The target is a rhodanese domain-containing protein from Bacillota. The site we are looking at combines a hydrophobic stretch at its amino terminus with neighbouring loops and helices that carry aromatic, polar and charged side chains.

Here is the target: MNLFNLFRHPKPLENLSPQDISEKWNESPKPVILDVRTQMEYQSGHIEGAKSFPWGQEKEVASQYSADTPLILICKTGHRSQAAANTLLKLGFKKLSHLEGGMDRWKKEGFPTE

And here is the starting binder, a nanobody: QVQLVETGGGLVQPGGSLRLSCTASGFTFDDYLDNWVRQAPGKGLEWLSGIFGDSSYTYYADSVKGRFTISRDNAKNTLYLQMNSLQPDDTAVYFCAKLDLSVPPYPGGELKVIWGQGTQVTVSS

Backbone model:
Amino acid sequence: MNLFNLFRHPKPLENLSPQDISEKWNESPKPVILDVRTQMEYQSGHIEGAKSFPWGQEKEVASQYSADTPLILICKTGHRSQAAANTLLKLGFKKLSHLEGGMDRWKKEGFPTE
Amino acid sequence: QVQLVETGGGLVQPGGSLRLSCTASGFTFDDYLDNWVRQAPGKGLEWLSGIFGDSSYTYYADSVKGRFTISRDNAKNTLYLQMNSLQPDDTAVYFCAKLDLSVPPYPGGELKVIWGQGTQVTVSS
């Protein structure tokens, strides 16, 4: 029962609230926000400035961003973003955070989408 | 309580095919990801494939893309893995696993995952 850890929260992954992300978006430089939901989920509403990289495209993320780049990962509930984080850590990324509770929480707490 | 039972394993020659089934009994989650995972002798778990409960998306590990196909029959509450072009290094115990997506994955430290008992697949001449 102990080995299906694909979606486990990795220790280096920082948890952010919707408020934390909104505050970071008002800073300079703006954070790199990656939405790892499906393309269709992304198109139906996403966080301002988020780029679409559906779960499974972590090699493409690594081709476009250096391993030193701080990344904020977004999914629907937090599961896919933790899975993506596990993969990105293996690819050498060190500055990873994600939205705890995902877009479900973002919308439930009344934060805007575009 | 949900229980998962895998069937369809067995002995097959290299190049052969098998279809694994995983039937769920009891209540299932409203929002979930069904998965196939295998464990070869003396090795750790390898995630192979996943499908959302509404069959909207399928995902595959690179090691099985093009050879394996995941699917569901929702009327029978059954998950399938069609395995083609099997080779000796596909020999493993194959497990299905159901991940509850309706509850955030953190905190408490545990994902809500139901595991099957596993079915043996052996590819040998």

Residues are numbered sequentially along each chain, with no antibody scheme. All structures and binding effects are computed, and only experiments could confirm them. Each candidate mutates the best binder so far, which we call the reference, and is compared with it.

We begin with leucine 99 to tyrosine, leucine 101 to tyrosine and leucine 111 to isoleucine, all in CDR3. Predicted affinity is essentially unchanged. Tyr99 keeps the contacts with target Phe7 and His79, adding Leu3 and a hydrogen bond to His79. Tyr101 gains a backbone hydrogen bond with target Thr77, while Ile111 trades target Phe7 for Phe4. The extra bonds bring no net benefit, so we keep the starting design.

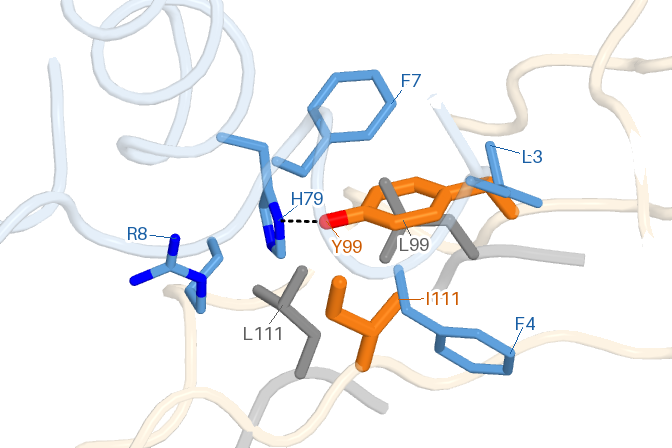
Leucine 99 to tyrosine and leucine 111 to isoleucine near target Phe4, Phe7 and His79, with old side chains gray, new ones orange and target residues blue. In every panel, a dashed line is a polar contact in that particular model; the text counts only contacts that most of the models share.

Now take leucine 99 to valine with proline 105 to threonine. This candidate is a better predicted binder. Val99 holds on to target Phe7 and exchanges His79 for Leu3. Thr105 still lies against target Gly78 and His79, loses Gln82, and hydrogen-bonds to the backbone of Thr77 and Gly101. Beside it, binder Tyr106 settles against target Glu100 and Arg105. Threonine offers a backbone NH and a hydroxyl that proline lacks, a plausible advantage, though neither mutation is tested alone. Both enter the reference.

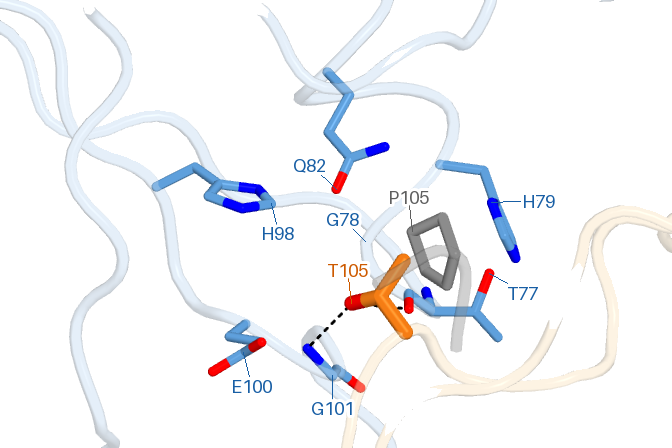
Proline 105 to threonine beside target Thr77, Gly78, His79 and Gly101.

With tyrosine 57 to phenylalanine in CDR2, plus threonine 105 to aspartate and tyrosine 106 to arginine, predicted affinity decreases sharply. No reliable bound structure emerges, so we can reason only from the old contacts. Aspartate may disturb the hydrogen bonds of binder Thr105, and arginine would bring positive charge near target Arg105.

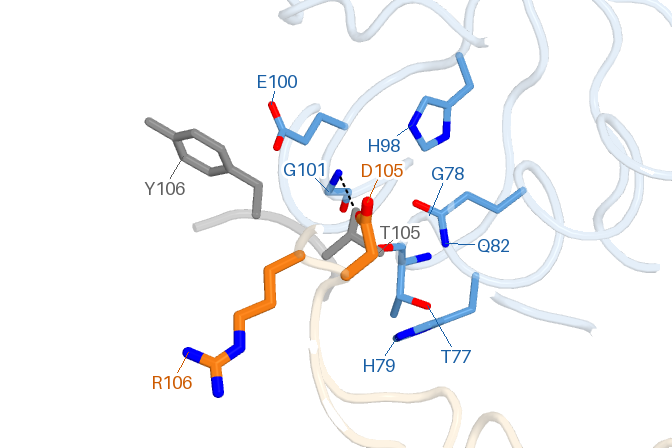
Threonine 105 to aspartate and tyrosine 106 to arginine, with target Thr77, His79 and Glu100.

Valine 99 to methionine, tyrosine 106 to lysine and leucine 111 to phenylalanine together come out far behind in the prediction. The binder cannot be placed with confidence. In the reference, Val99 and Leu111 both touch target Phe7, so larger side chains might crowd that patch, but losing the ring of binder Tyr106 could matter too.

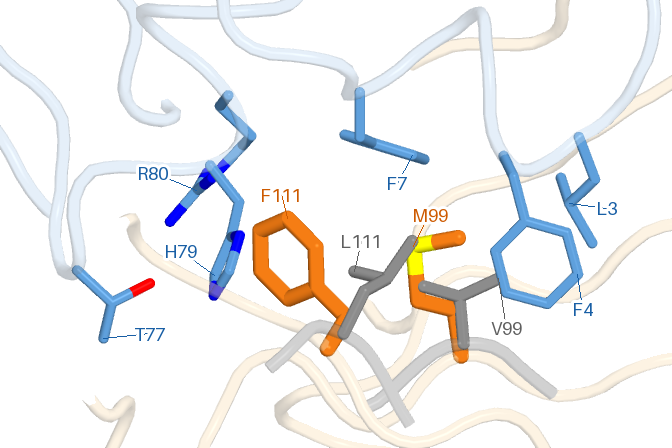
Leucine 111 to phenylalanine and valine 99 to methionine, laid onto the earlier pose near target Leu3, Phe4, Phe7 and His79.

On its own, phenylalanine 52 to arginine in CDR2 is expected to hurt badly. The original ring rests against target Trp55 and Arg80, and the mutant's binding geometry is uncertain. A reasonable inference is that a positive side chain is unwelcome beside Arg80.

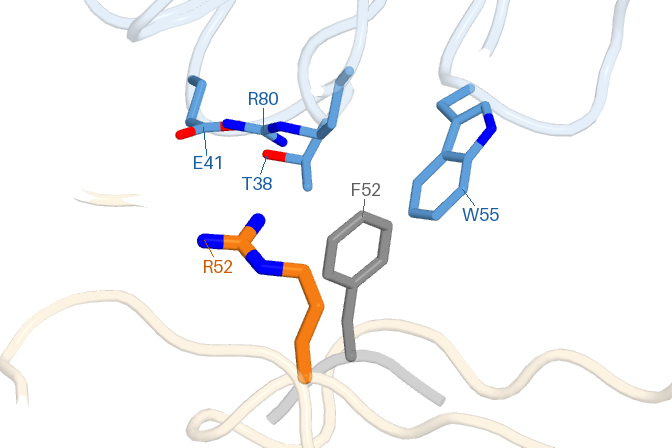
Phenylalanine 52 to arginine among target Thr38, Glu41, Trp55 and Arg80.

Back in CDR3, proline 104 to glycine, threonine 105 to aspartate and tyrosine 106 to glutamate give a much poorer predicted binder. There is no dependable complex to inspect. Glycine may loosen the loop where proline leaned on target Thr77, and the new acids could be repelled by target Glu100.

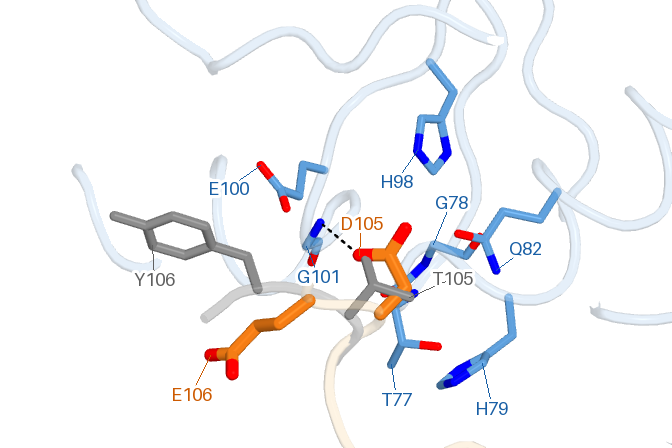
Threonine 105 to aspartate and tyrosine 106 to glutamate near target Thr77, Glu100 and Gly101.

Consider asparagine 35 to leucine in CDR1, with proline 104 to leucine and threonine 105 to leucine. Predicted affinity falls steeply, and the docking is unresolved. Binder Asn35 had touched target Leu3, and Thr105 had offered the target backbone a hydroxyl that leucine cannot supply. We cannot tell which change costs most.

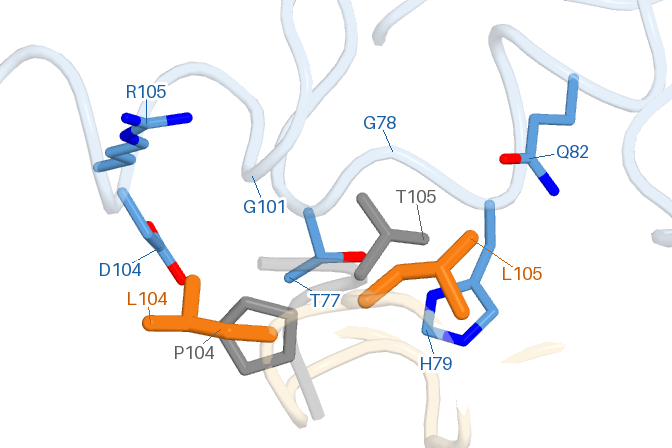
Threonine 105 to leucine and proline 104 to leucine by target Thr77, Gly78 and His79.

The next candidate combines phenylalanine 52 to tyrosine, valine 103 to glutamine and tyrosine 106 to asparagine. It trails far behind in the prediction, without a trustworthy placement. The CDR3 mutations may upset the backbone hydrogen bond from binder Val103 to target His79, or the packing of Tyr106 on target Glu100 and Arg105.

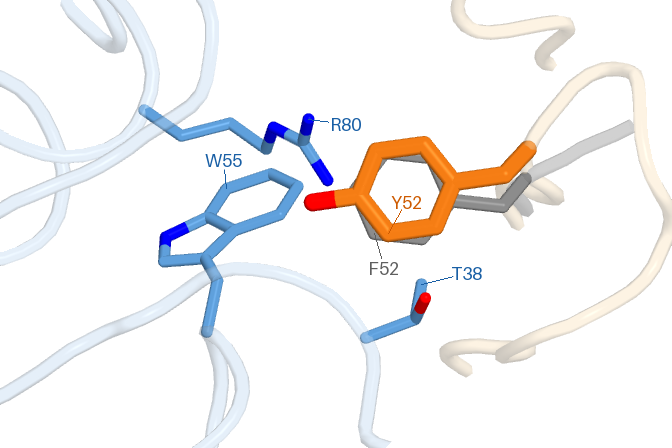
Phenylalanine 52 to tyrosine, with target Thr38, Trp55 and Arg80.

Phenylalanine 52 to tyrosine also appears alongside glycine 53 to tryptophan and lysine 112 to glutamate. Predicted affinity increases greatly. Tyr52 exchanges target Trp55 for Thr38 and adds a hydrogen bond to its packing on Arg80. Binder positions 53 and 112 have no consistent target contact before or after, so the contacts may not explain the whole gain, and no single mutation earns the credit. All three are carried forward.

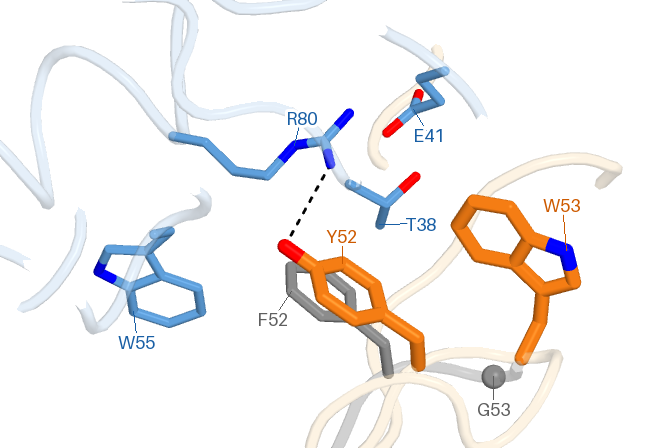
Phenylalanine 52 to tyrosine and glycine 53 to tryptophan near target Thr38, Glu41, Trp55 and Arg80.

From that reference, tyrosine 52 to leucine comes out ahead in the prediction. Leucine gives up the hydrogen bond and only grazes target Thr38 and Arg80, but binder Trp53 now lies against target Glu41 and Arg80, and framework Trp47 picks up target Met1. Perhaps the smaller residue lets its neighbour settle in. The hydrogen bond is evidently dispensable here, and Leu52 joins the reference.

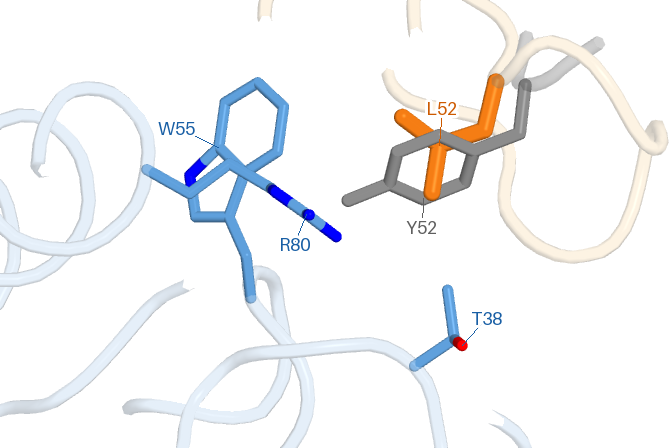
Tyrosine 52 to leucine beside target Thr38, Trp55 and Arg80.

Aspartate 100 to tyrosine, leucine 101 to asparagine and tyrosine 106 to lysine make a far poorer predicted binder. Leu101 had touched target Phe7 and Arg80, and Tyr106 target Glu100 and Arg105, whereas none of the new residues holds a contact. The binder shifts, bringing its Tyr32 onto Phe7 and Arg80, which apparently cannot make up for the lost CDR3 packing.

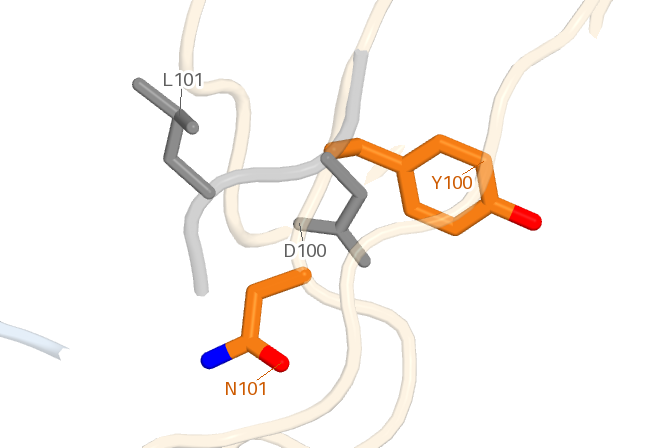
Leucine 101 to asparagine and aspartate 100 to tyrosine, with the old binder laid onto the new pose.

Pair leucine 101 to glutamate with tyrosine 106 to leucine, and predicted affinity drops a long way. Glu101 forms a salt bridge with target Arg80 but abandons Phe7, while Leu106 still reaches target Glu100 and Arg105. Binder Asp31 and Trp47 also lose some packing. An attractive charge pair, it seems, need not repay the hydrophobic contact given up.

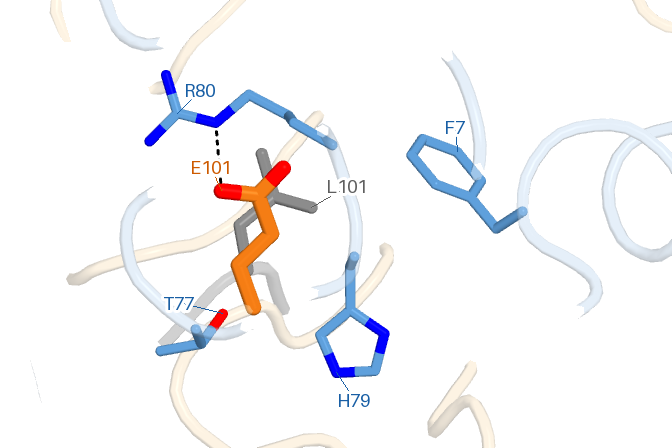
Leucine 101 to glutamate among target Phe7, Thr77, His79 and Arg80.

In CDR1, leucine 33 to glycine is expected to hurt severely. Leucine spans target Phe7 and Trp55, and glycine keeps neither contact. Removing the side chain probably leaves a gap between those rings.

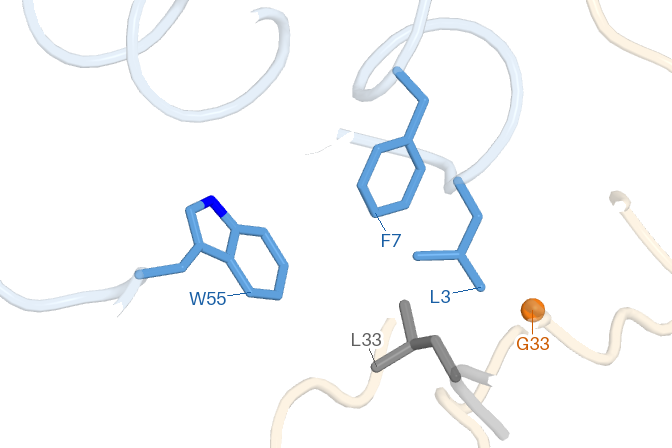
Leucine 33 to glycine, with target Leu3, Phe7 and Trp55.

At the base of CDR3, alanine 97 to arginine lands far behind in the prediction. Arginine presses on target Leu3, which alanine only brushed, but binder Asn35 loses that same residue and Trp47 loses its backbone hydrogen bond with target Met1. Despite some new contacts elsewhere, a long charged side chain appears to disrupt this hydrophobic corner.

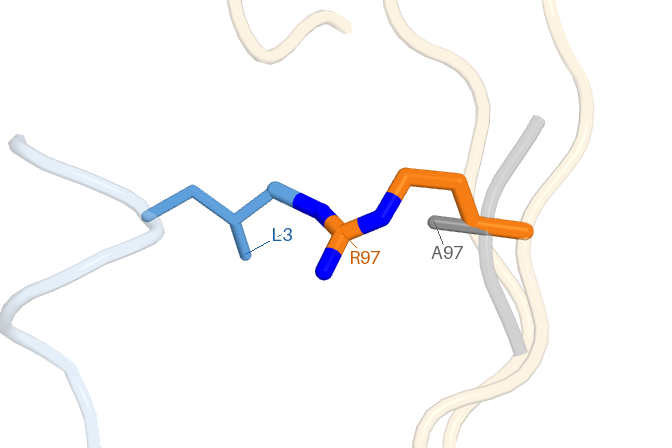
Alanine 97 to arginine next to target Leu3.

Nearby, valine 99 to tryptophan greatly decreases predicted affinity. The side chain moves from target Leu3 to Phe7, while binder Asn35, Trp47 and Leu111 lose their packing on target Leu3, Met1 and Phe4, respectively. The broad indole may displace the target's amino terminus, although tyrosine was tolerated here with different neighbours.

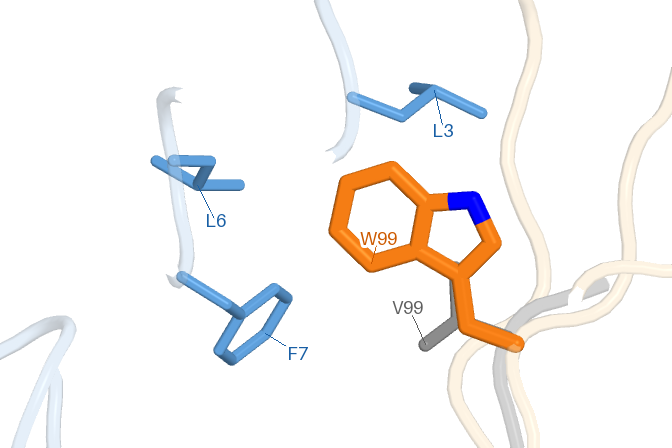
Valine 99 to tryptophan near target Leu3, Leu6 and Phe7.

Leucine 101 to valine, valine 103 to leucine and tyrosine 106 to aspartate yield a much poorer predicted binder, with no convincing bound arrangement. Valine may be too short to span target Phe7 and Arg80 as Leu101 did, and aspartate would replace a ring with negative charge beside target Glu100.

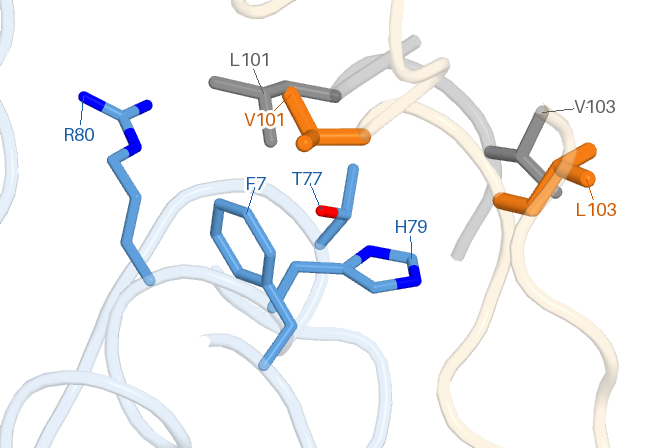
Leucine 101 to valine and valine 103 to leucine by target Phe7, Thr77, His79 and Arg80.

Aspartate 31 to leucine, in CDR1, comes out about level in the prediction. Leucine still touches target Lys76, losing both the salt bridge to it and an unfavourable approach to the like charge of target Glu41. Those effects may cancel, and the reference keeps aspartate.

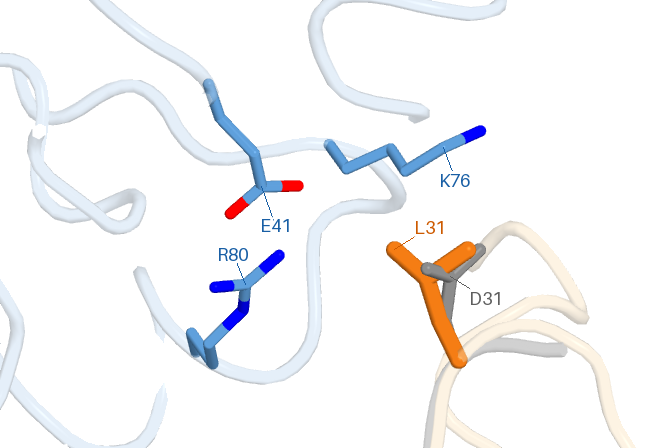
Aspartate 31 to leucine, with target Glu41, Lys76 and Arg80.

Together, tyrosine 57 to phenylalanine, alanine 97 to methionine and threonine 105 to leucine are expected to hurt. Position 57 slides from target Thr38 and Pro54 to Trp55 and Gly56, and Met97 rests on target Leu3. Leu105 preserves the backbone-to-backbone bond with target Thr77 but lacks the hydroxyl's bonds to Thr77 and Gly101. Binder Asp31, Trp47 and Tyr59 lose polar interactions too, so the cost may be shared.

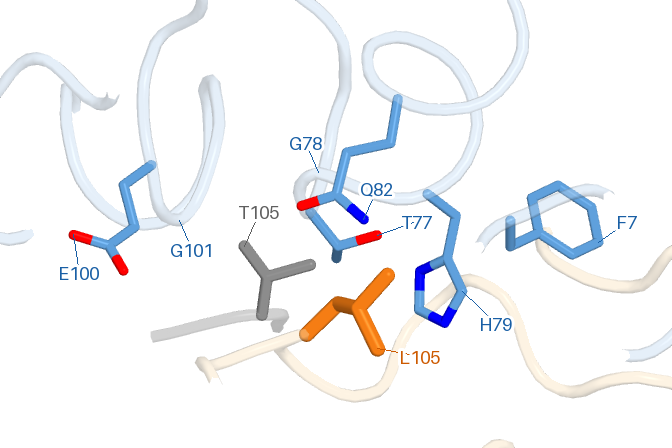
Threonine 105 to leucine beside target Thr77, Gly78, His79 and Gly101.

The best design overall therefore carries phenylalanine 52 to leucine, glycine 53 to tryptophan, leucine 99 to valine, proline 105 to threonine and lysine 112 to glutamate. It is a far better predicted binder than the start, with a confidently modelled interface.

Here is its sequence: QVQLVETGGGLVQPGGSLRLSCTASGFTFDDYLDNWVRQAPGKGLEWLSGILWDSSYTYYADSVKGRFTISRDNAKNTLYLQMNSLQPDDTAVYFCAKVDLSVPTYPGGELEVIWGQGTQVTVSS

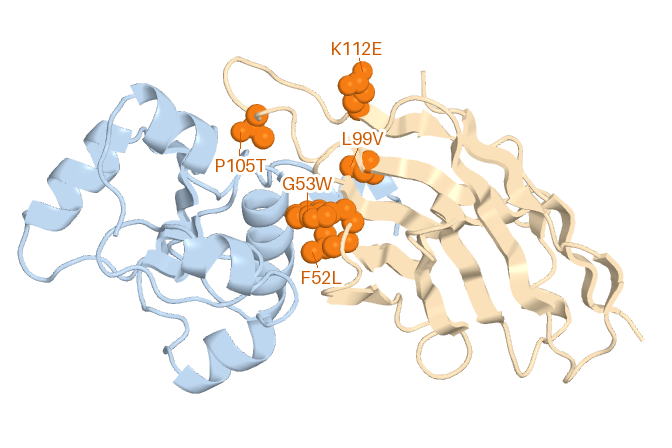
The whole final complex, target pale blue and binder pale orange, with side chains that differ from the start as orange spheres.

So what does this target want? The predictions favor close-fitting, mostly hydrophobic cover for its Leu3, Phe4, Leu6 and Phe7, supplied by binder Leu33, Val99, Leu101, Leu111 and Val113 and framework Trp47 and Trp115. Around target Arg80, they favor leucine at binder position 52 beside tryptophan at 53, while binder Tyr57 and Tyr59 cover target Thr38 and the Trp55 loop.

Along target Thr77 to His79, they favor backbone hydrogen bonds from CDR3, with a small hydroxyl-bearing residue at binder position 105 and Tyr106 lying against target Glu100 and Arg105. Every candidate replacing that threonine or tyrosine falls behind, though always with other mutations present.

The predictions argue most directly against stripping the side chain from binder position 33, placing arginine at 52 or 97, or putting tryptophan at 99. And they suggest weighing any new hydrogen bond or salt bridge against the packing it may cost.